Mutational analysis of a minibinder for a Bacteroidota nicotinate-nucleotide adenylyltransferase

The target was a Bacteroidota protein annotated as nicotinate-nucleotide adenylyltransferase, possibly one domain of it. The site was mainly a β-sheet face and its exposed edge. All structures and binding effects came from prediction, and none was measured.

Target sequence: MKNVMLGLCLLGLTSLAFAQTTPQNGNDSDVEEVQLTGVTISPLNLSYLNKVQDPHTPEEVVQLENTAARYDIKRSDVFDGSFEAYEVIFEQTDGGIVATYDREGKITSSLERFKNVALPVHIREMVYLKHPGWTITKDAYIVSYYEDLEEVQKIYKLQLKKGKQKKTLKCDSEGNML

Starting 66-residue binder: DLRITARRIKALVIEEDDDDGKVIYIEYDNEVEYFYSDDPDEIFAALLAFHDGDPGFFDWDDFDDD

Here is the predicted structure of the unmutated complex.
Amino acid sequence: MKNVMLGLCLLGLTSLAFAQTTPQNGNDSDVEEVQLTGVTISPLNLSYLNKVQDPHTPEEVVQLENTAARYDIKRSDVFDGSFEAYEVIFEQTDGGIVATYDREGKITSSLERFKNVALPVHIREMVYLKHPGWTITKDAYIVSYYEDLEEVQKIYKLQLKKGKQKKTLKCDSEGNML
Amino acid sequence: DLRITARRIKALVIEEDDDDGKVIYIEYDNEVEYFYSDDPDEIFAALLAFHDGDPGFFDWDDFDDD
Repeated sequence: MKNVMLGLCLLGLTSLAFAQTTPQNGNDSDVEEVQLTGVTISPLNLSYLNKVQDPHTPEEVVQLENTAARYDIKRSDVFDGSFEAYEVIFEQTDGGIVATYDREGKITSSLERFKNVALPVHIREMVYLKHPGWTITKDAYIVSYYEDLEEVQKIYKLQLKKGKQKKTLKCDSEGNML
Repeated sequence: DLRITARRIKALVIEEDDDDGKVIYIEYDNEVEYFYSDDPDEIFAALLAFHDGDPGFFDWDDFDDD
């Protein structure tokens, strides 16, 4: 029985389905004021940025996330005030973001993928400690954000090599193996 | 180079299904898509393939092991 992903999700949907409880711990008590000025477009999506960015977020990731947070869906060719939501895809050479905006321009969900980012030091140290002799040769950084879920998911996929041997690891942003 | 593509959505529902996957339902103007996966990388790739993006842009095959 295969986990039928997922190009399946296009049009030919099979009903193989999986569910996962939301990892959560209490409410986000942040006050959101809709700020509708050119100077303050950033405040509308500060909650998105606060969740997806941390001190170790690679610079190219930060740049594209900031672009998504500042994107003005109301000025888009496709904007129609009668629609409740909009999907925007930001694509560049080694990374991309798919973000969903509500009619007011607030990001309600996003998926991100970036290749070969600068890994945080604690991730490198975890690998060196737990996999002595192995070298990290490739990495990918994946982020999923859902406004309705309190947790943001951040995943590092790592390719390790030792001589002719290779293996792949996944860990979260704290370095815990997944 | 940065490319930006936007679409209108009539409905977006994210549900957790029985075991360990998310079901993401997206209704566009004239079509509906469902995504089933607990791996955001797979969902991302499926979204790009649906939008005729460049699947090679995010080709993960370089990490494949045997």

Initially, the binder's first strand paired with target residues A85 to E91, its helix lay across target V98, L111, R113 and I142, and its tail reached target K138. Each variant was built on and compared with the best design so far, called the reference. All mutations were in the binder.

1. With F35W+F58E in the sequence, predicted affinity was about unchanged. In the tail, F58 had rested against target G95, G96 and R113, whereas E58 made no lasting contact. In the third strand, W35 lost a marginal contact with target L6. The binder repositioned, and neither phenylalanine seemed essential.

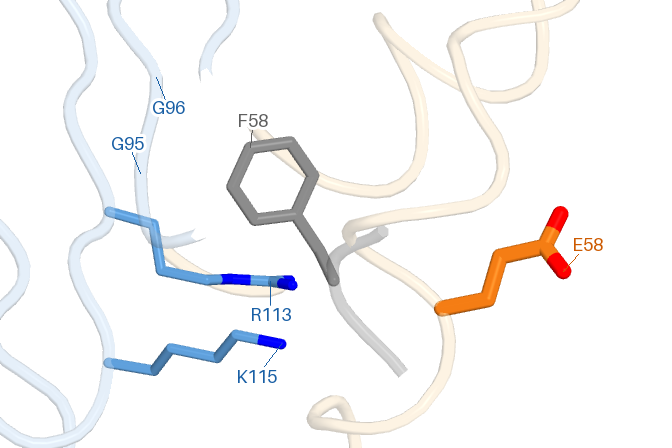
F58E near target G95, G96, R113 and K115, with the old side chain gray, the new one orange and target residues blue. Each close-up shows one of several predicted models, with close polar atoms joined by dashes; only those that persist from model to model count as bonds in the text.

2. E16F+F35W was a predicted downgrade to binding. On the first strand, F16 settled against target L149, which E16 had only grazed, and W35 again had no stable partner. The added hydrophobic contact did not explain the decline.

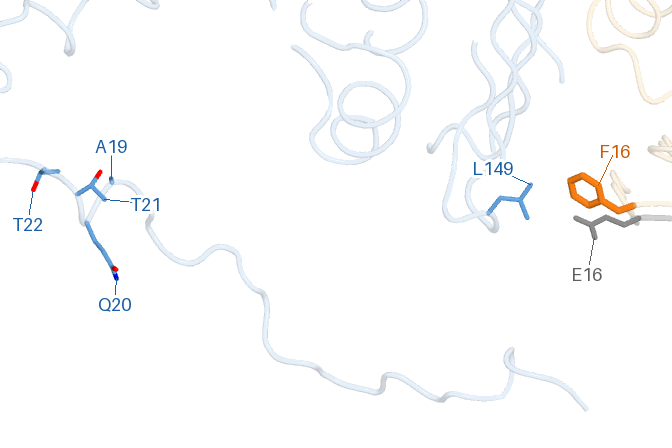
E16F with target L149 and residues A19 to T22.

3. E33V+L47M was likely an improvement and became the reference. Position 33, in the third strand, had no consistent target contact either way, and helix residue M47 met target V98 as L47 had. The binder shifted, bringing its K22 against target L149 and into a salt bridge with target E151. Those contacts had also appeared in variant 1 without benefit, so the cause remained unclear.

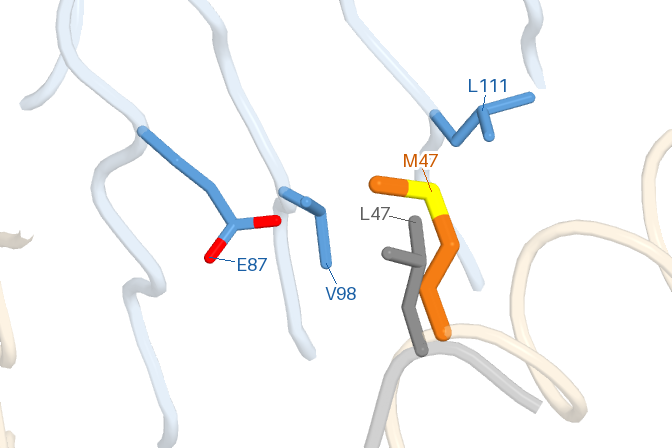
L47M with target E87, V98 and L111.

4. In predicted binding, the A6G+K10R variant was essentially unchanged. On the first strand, G6 brushed target V78, E87 and V88, much as alanine had, and R10 lay against target F83 like the lysine before it. Binder I9 gained a backbone hydrogen bond to target E84, but neither mutation was kept.

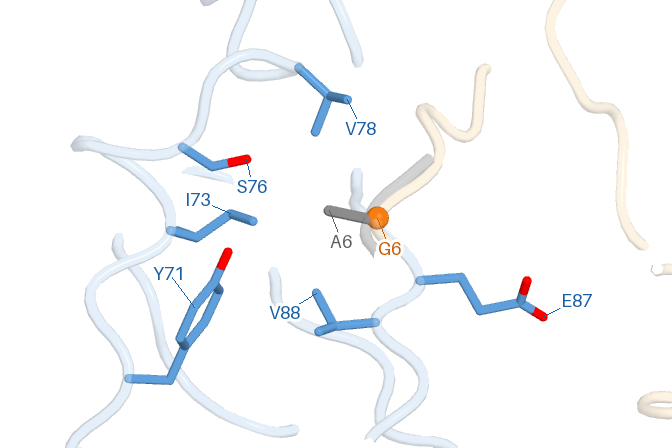
A6G among target Y71, I73, S76, V78, E87 and V88.

5. Relative to the reference, D1N+D17E weakened the modelled association. The N-terminal residue remained loosely near target E91, Q92 and T93, while first-strand E17 lost a faint contact with target K2. These peripheral changes offered no clear explanation.

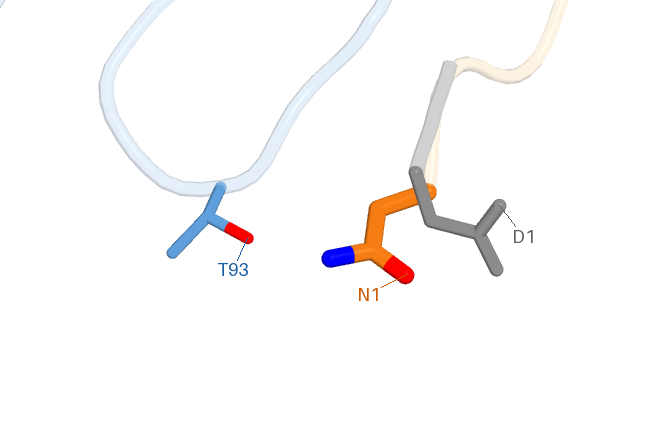
D1N beside target T93.

6. D62N+D66N appeared neutral in the prediction. N62 lost the backbone hydrogen bond that D62 had made to target K138, and position 66 still only skimmed target K166. Both tail charges seemed dispensable, despite the nearby lysines.

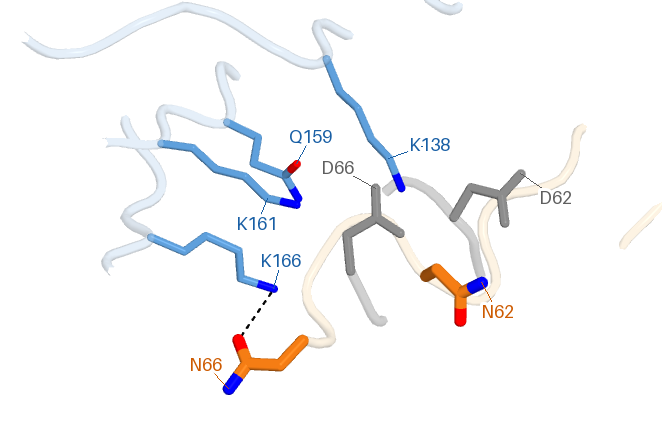
D62N+D66N with target K138, Q159, K161 and K166.

7. Once D41Y+H51N was introduced, predicted affinity was far lower. In the helix, Y41 lay against target R113, I142 and K157 but could not reproduce the aspartate's salt bridge to R113. N51 kept contact with target I89 but lost the histidine's hydrogen bond to target E87. The binder moved, and its K22 left target L149 and E151. Either mutation could have been responsible.

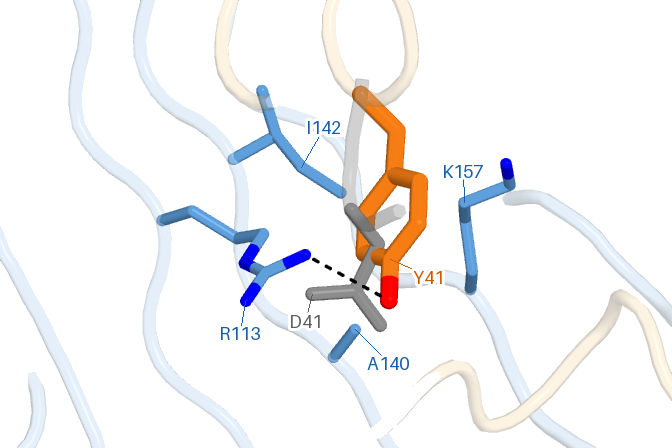
D41Y with target R113, A140, I142 and K157.

8. R8M+E15L, both on the first strand, amounted to a large downgrade in predicted binding. M8 retained the arginine's contacts with target V78, F83 and Y86, and L15 lost only a slight contact with target K2. Contacts did not account for the drop, although removing a positive charge near target D80, the partner of R8 in the starting design, may have contributed.

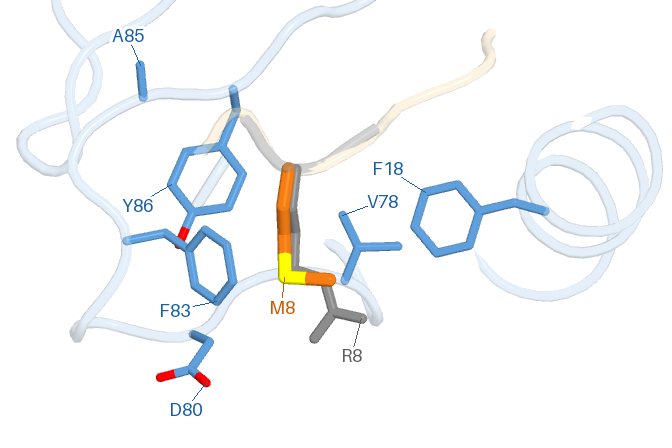
R8M with target V78, D80, F83 and Y86, the old binder laid onto the new pose.

9. A6I+L12Y+F44Y was a probable improvement and became the reference. On the first strand, I6 turned the alanine's glancing contacts into firm ones, nestling against target I73, S76, V78, Y86 and V88. Y12 stayed on target T100 and added a hydrogen bond to target S109. In the helix, Y44 preserved the phenylalanine's contacts, including target V98, L111 and R113, while binder M47 moved from V98 to L111. Filling a largely hydrophobic patch and adding a hydrogen bond were both plausible causes, but neither was isolated.

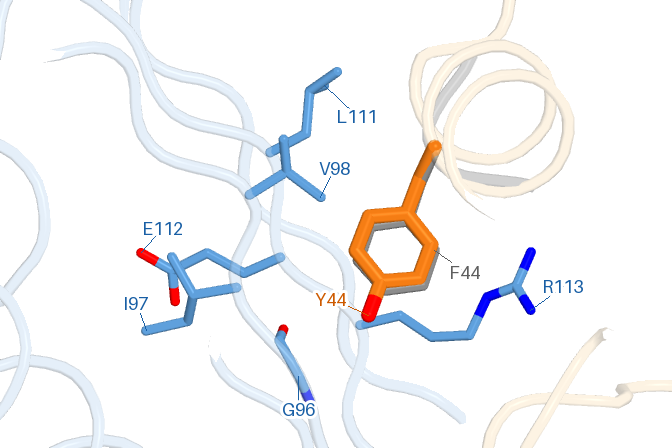
F44Y with target G96, I97, V98, L111, E112 and R113.

10. The L2E+R3H+A45D variant was impaired in predicted binding. Near the N-terminus, E2 abandoned the leucine's hydrophobic contacts with target L64 and F90. H3 kept the backbone pairing with target E91 but lost the salt bridge to it. A new salt bridge from helix residue D45 to target R113 apparently did not compensate.

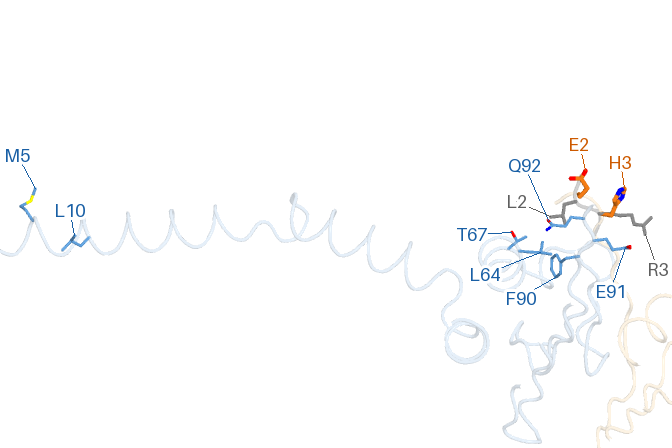
L2E+R3H with target L64, T67, F90, E91 and Q92.

11. I14F+D59S greatly weakened the predicted association, and the binder could not be placed reliably. First-strand I14 had fitted against target Y146 and L149, whereas D59 in the tail had no persistent partner. A ring too bulky for position 14 was therefore the likelier cause, though no dependable structure was available to show it.

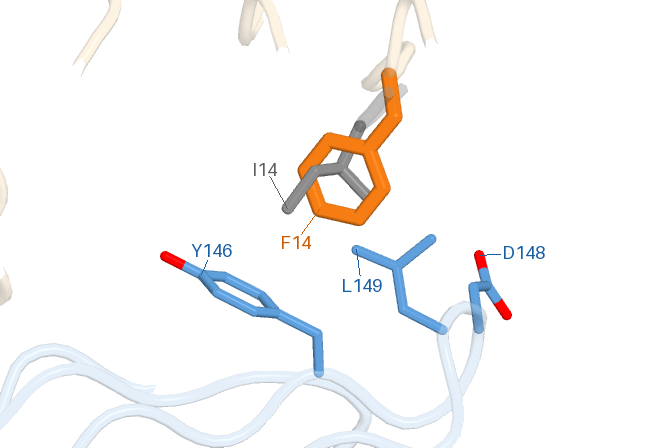
I14F with target Y146, D148 and L149, the variant laid onto the earlier design's pose.

12. Y44E+W60L appeared to compromise modelled binding severely. Y44 had covered target G96, V98, L111, E112 and R113, and E44 held none of them. In the tail, L60 touched target R113 in place of the tryptophan's partners, D139 and K157, and the binder repositioned. Replacing an aromatic ring with a charge over a partly hydrophobic surface was probably costly, although W60L may have shared the blame.

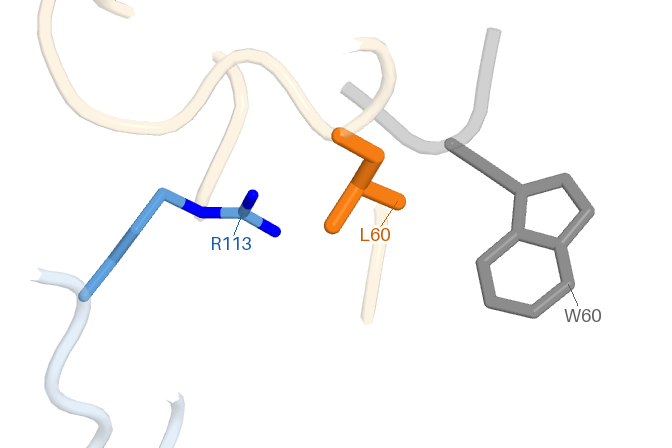
W60L with target R113, the old binder laid onto the new pose.

13. With Y28L+F57Y in place, expected affinity fell sharply. Loop residue Y28 had leaned on target E87 and hydrogen-bonded to it, while L28 did neither. In the tail, Y57 left the phenylalanine's position against target D94, G95 and G96 and only grazed target Q92 and T93. The binder shifted, and its I14 and I24 lost target L149 and Y146, respectively. Either lost anchor might have caused the disruption.

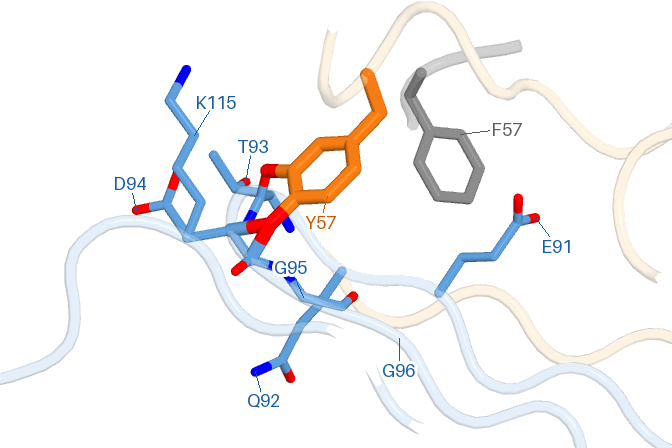
F57Y with target residues E91 to G96 and K115.

14. K10R+H51K was an upgrade to predicted binding and became the reference. R10 stayed against target F83, which binder D29 now also reached. As the binder shifted, helix residue K51 kept contact with target I89 and exchanged the histidine's hydrogen bond to target E87 for a salt bridge with target E91. Lysine suited this spot, with a hydrocarbon stem for the isoleucine and a charged tip for the glutamate. It was the likelier contributor, since K10R had been part of the neutral variant 4.

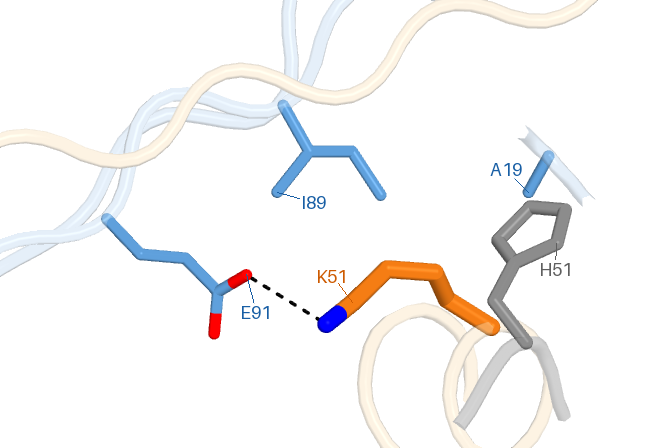
H51K with target A19, I89 and E91, the old binder laid onto the new pose.

15. L2Y+E16R was likely a major setback. Y2 retained the leucine's contacts with target L64 and F90 and added target T67. R16 removed a like-charge pairing with target E151 but formed no stable contact of its own. The binder moved, separating its Y12, I14 and K22 from target T100, L149 and Y146, respectively. Relieving an apparent repulsion was thus no guarantee of benefit.

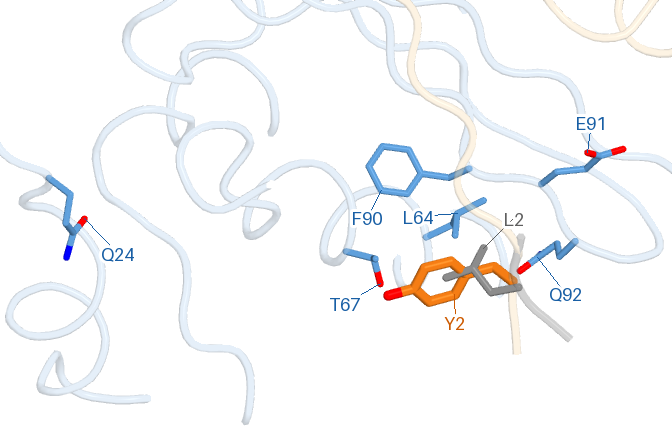
L2Y with target L64, T67, F90, E91 and Q92.

16. The R3E+K22V variant was heavily impaired in modelled binding. E3 kept its backbone pairing with target E91 but placed a negative charge beside it. On the second strand, V22 lost the lysine's contacts with target Y146 and L149 and its salt bridge to target E151, presumably because valine is short and uncharged. The binder also shifted, pulling its Y12 off target T100 and S109.

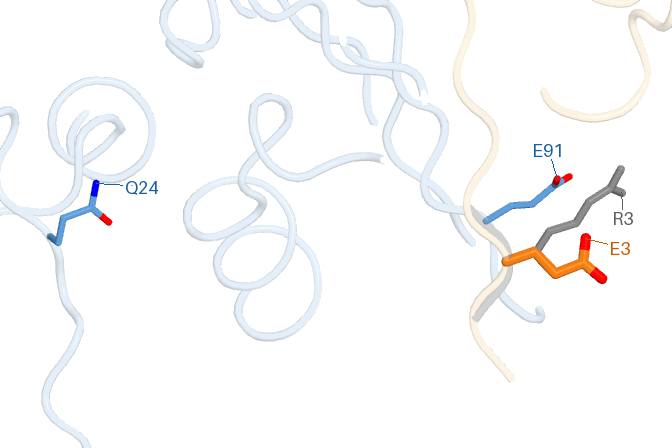
R3E with target Q24 and E91.

17. Relative to the reference, L2Y+R3E+D41E did not appreciably alter the predicted association. Although the binder shifted, Y2 again contacted target L64, T67 and F90, and E3 remained paired with the backbone of target E91. E41 preserved the aspartate's salt bridges to target R113 and K157. Tolerance of L2Y and R3E here pointed to E16R and K22V as the main liabilities in variants 15 and 16, unless D41E was masking a cost.

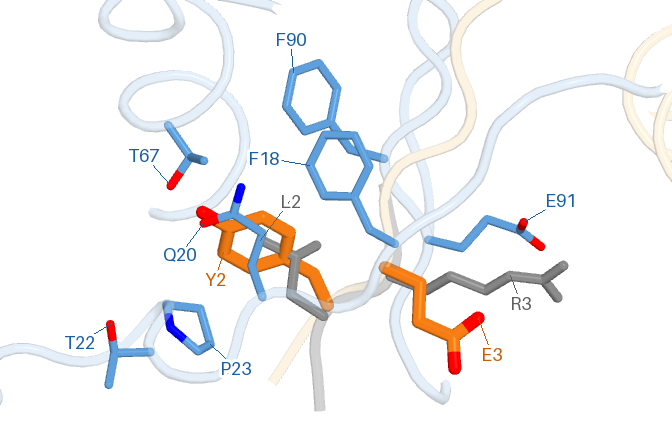
L2Y+R3E with target T67, F90 and E91.

18. Y34L+K51R+D61Q appeared neutral for computed binding. R51 reproduced the lysine's contact with target I89 and salt bridge to target E91, suggesting that either long, basic side chain would serve. L34 in the third strand and Q61 in the tail lost only marginal contacts, with target L6 and T168, respectively.

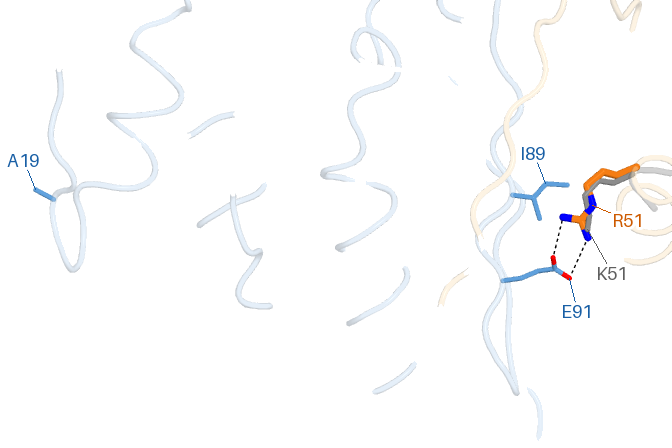
K51R with target A19, I89 and E91.

Variant 14 was the best design overall. It carried A6I+K10R+L12Y+E33V+F44Y+L47M+H51K, had a confidently modelled interface and was predicted to bind far better than the starting design.

Final sequence: DLRITIRRIRAYVIEEDDDDGKVIYIEYDNEVVYFYSDDPDEIYAAMLAFKDGDPGFFDWDDFDDD

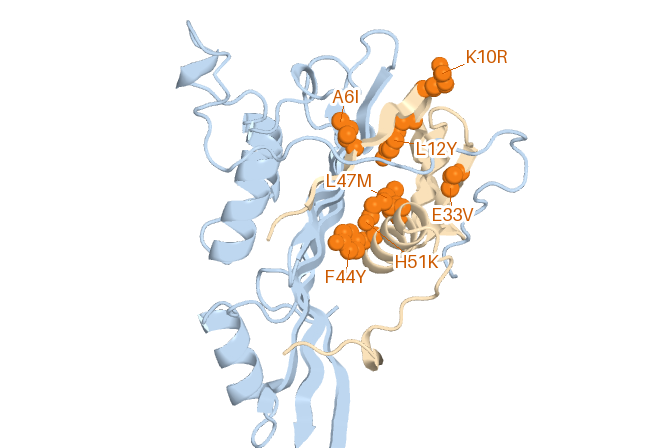
The final complex, with the target pale blue, the binder pale orange and side chains that differ from the start as orange spheres.

Although no mutation was tested alone, the predictions favored a binder strand paired with the target's edge from E84 to E91. Along it, they favored leucine or tyrosine at binder position 2 for target L64 and F90, isoleucine at 6 for target V78, Y86 and V88, arginine at 8, and tyrosine at 12 for target T100 and S109. They also favored keeping binder Y28 against target E87, and binder I14 and K22 against target Y146 and L149, with the lysine reaching target E151.

In the binder's helix, the preferred side chains were an acid at 41 for target R113 and K157, an aromatic ring at 44 for target V98 and L111, and lysine or arginine at 51 for target I89 and E91. The tail tolerated changes at 58, 61, 62 and 66, whereas those at 57, 59 and 60 occurred only in much poorer variants. The predictions argued against acids at binder positions 2 and 44, extra bulk at 14, replacing E16 with phenylalanine or arginine, and removing the charge at 8, 22 or 41.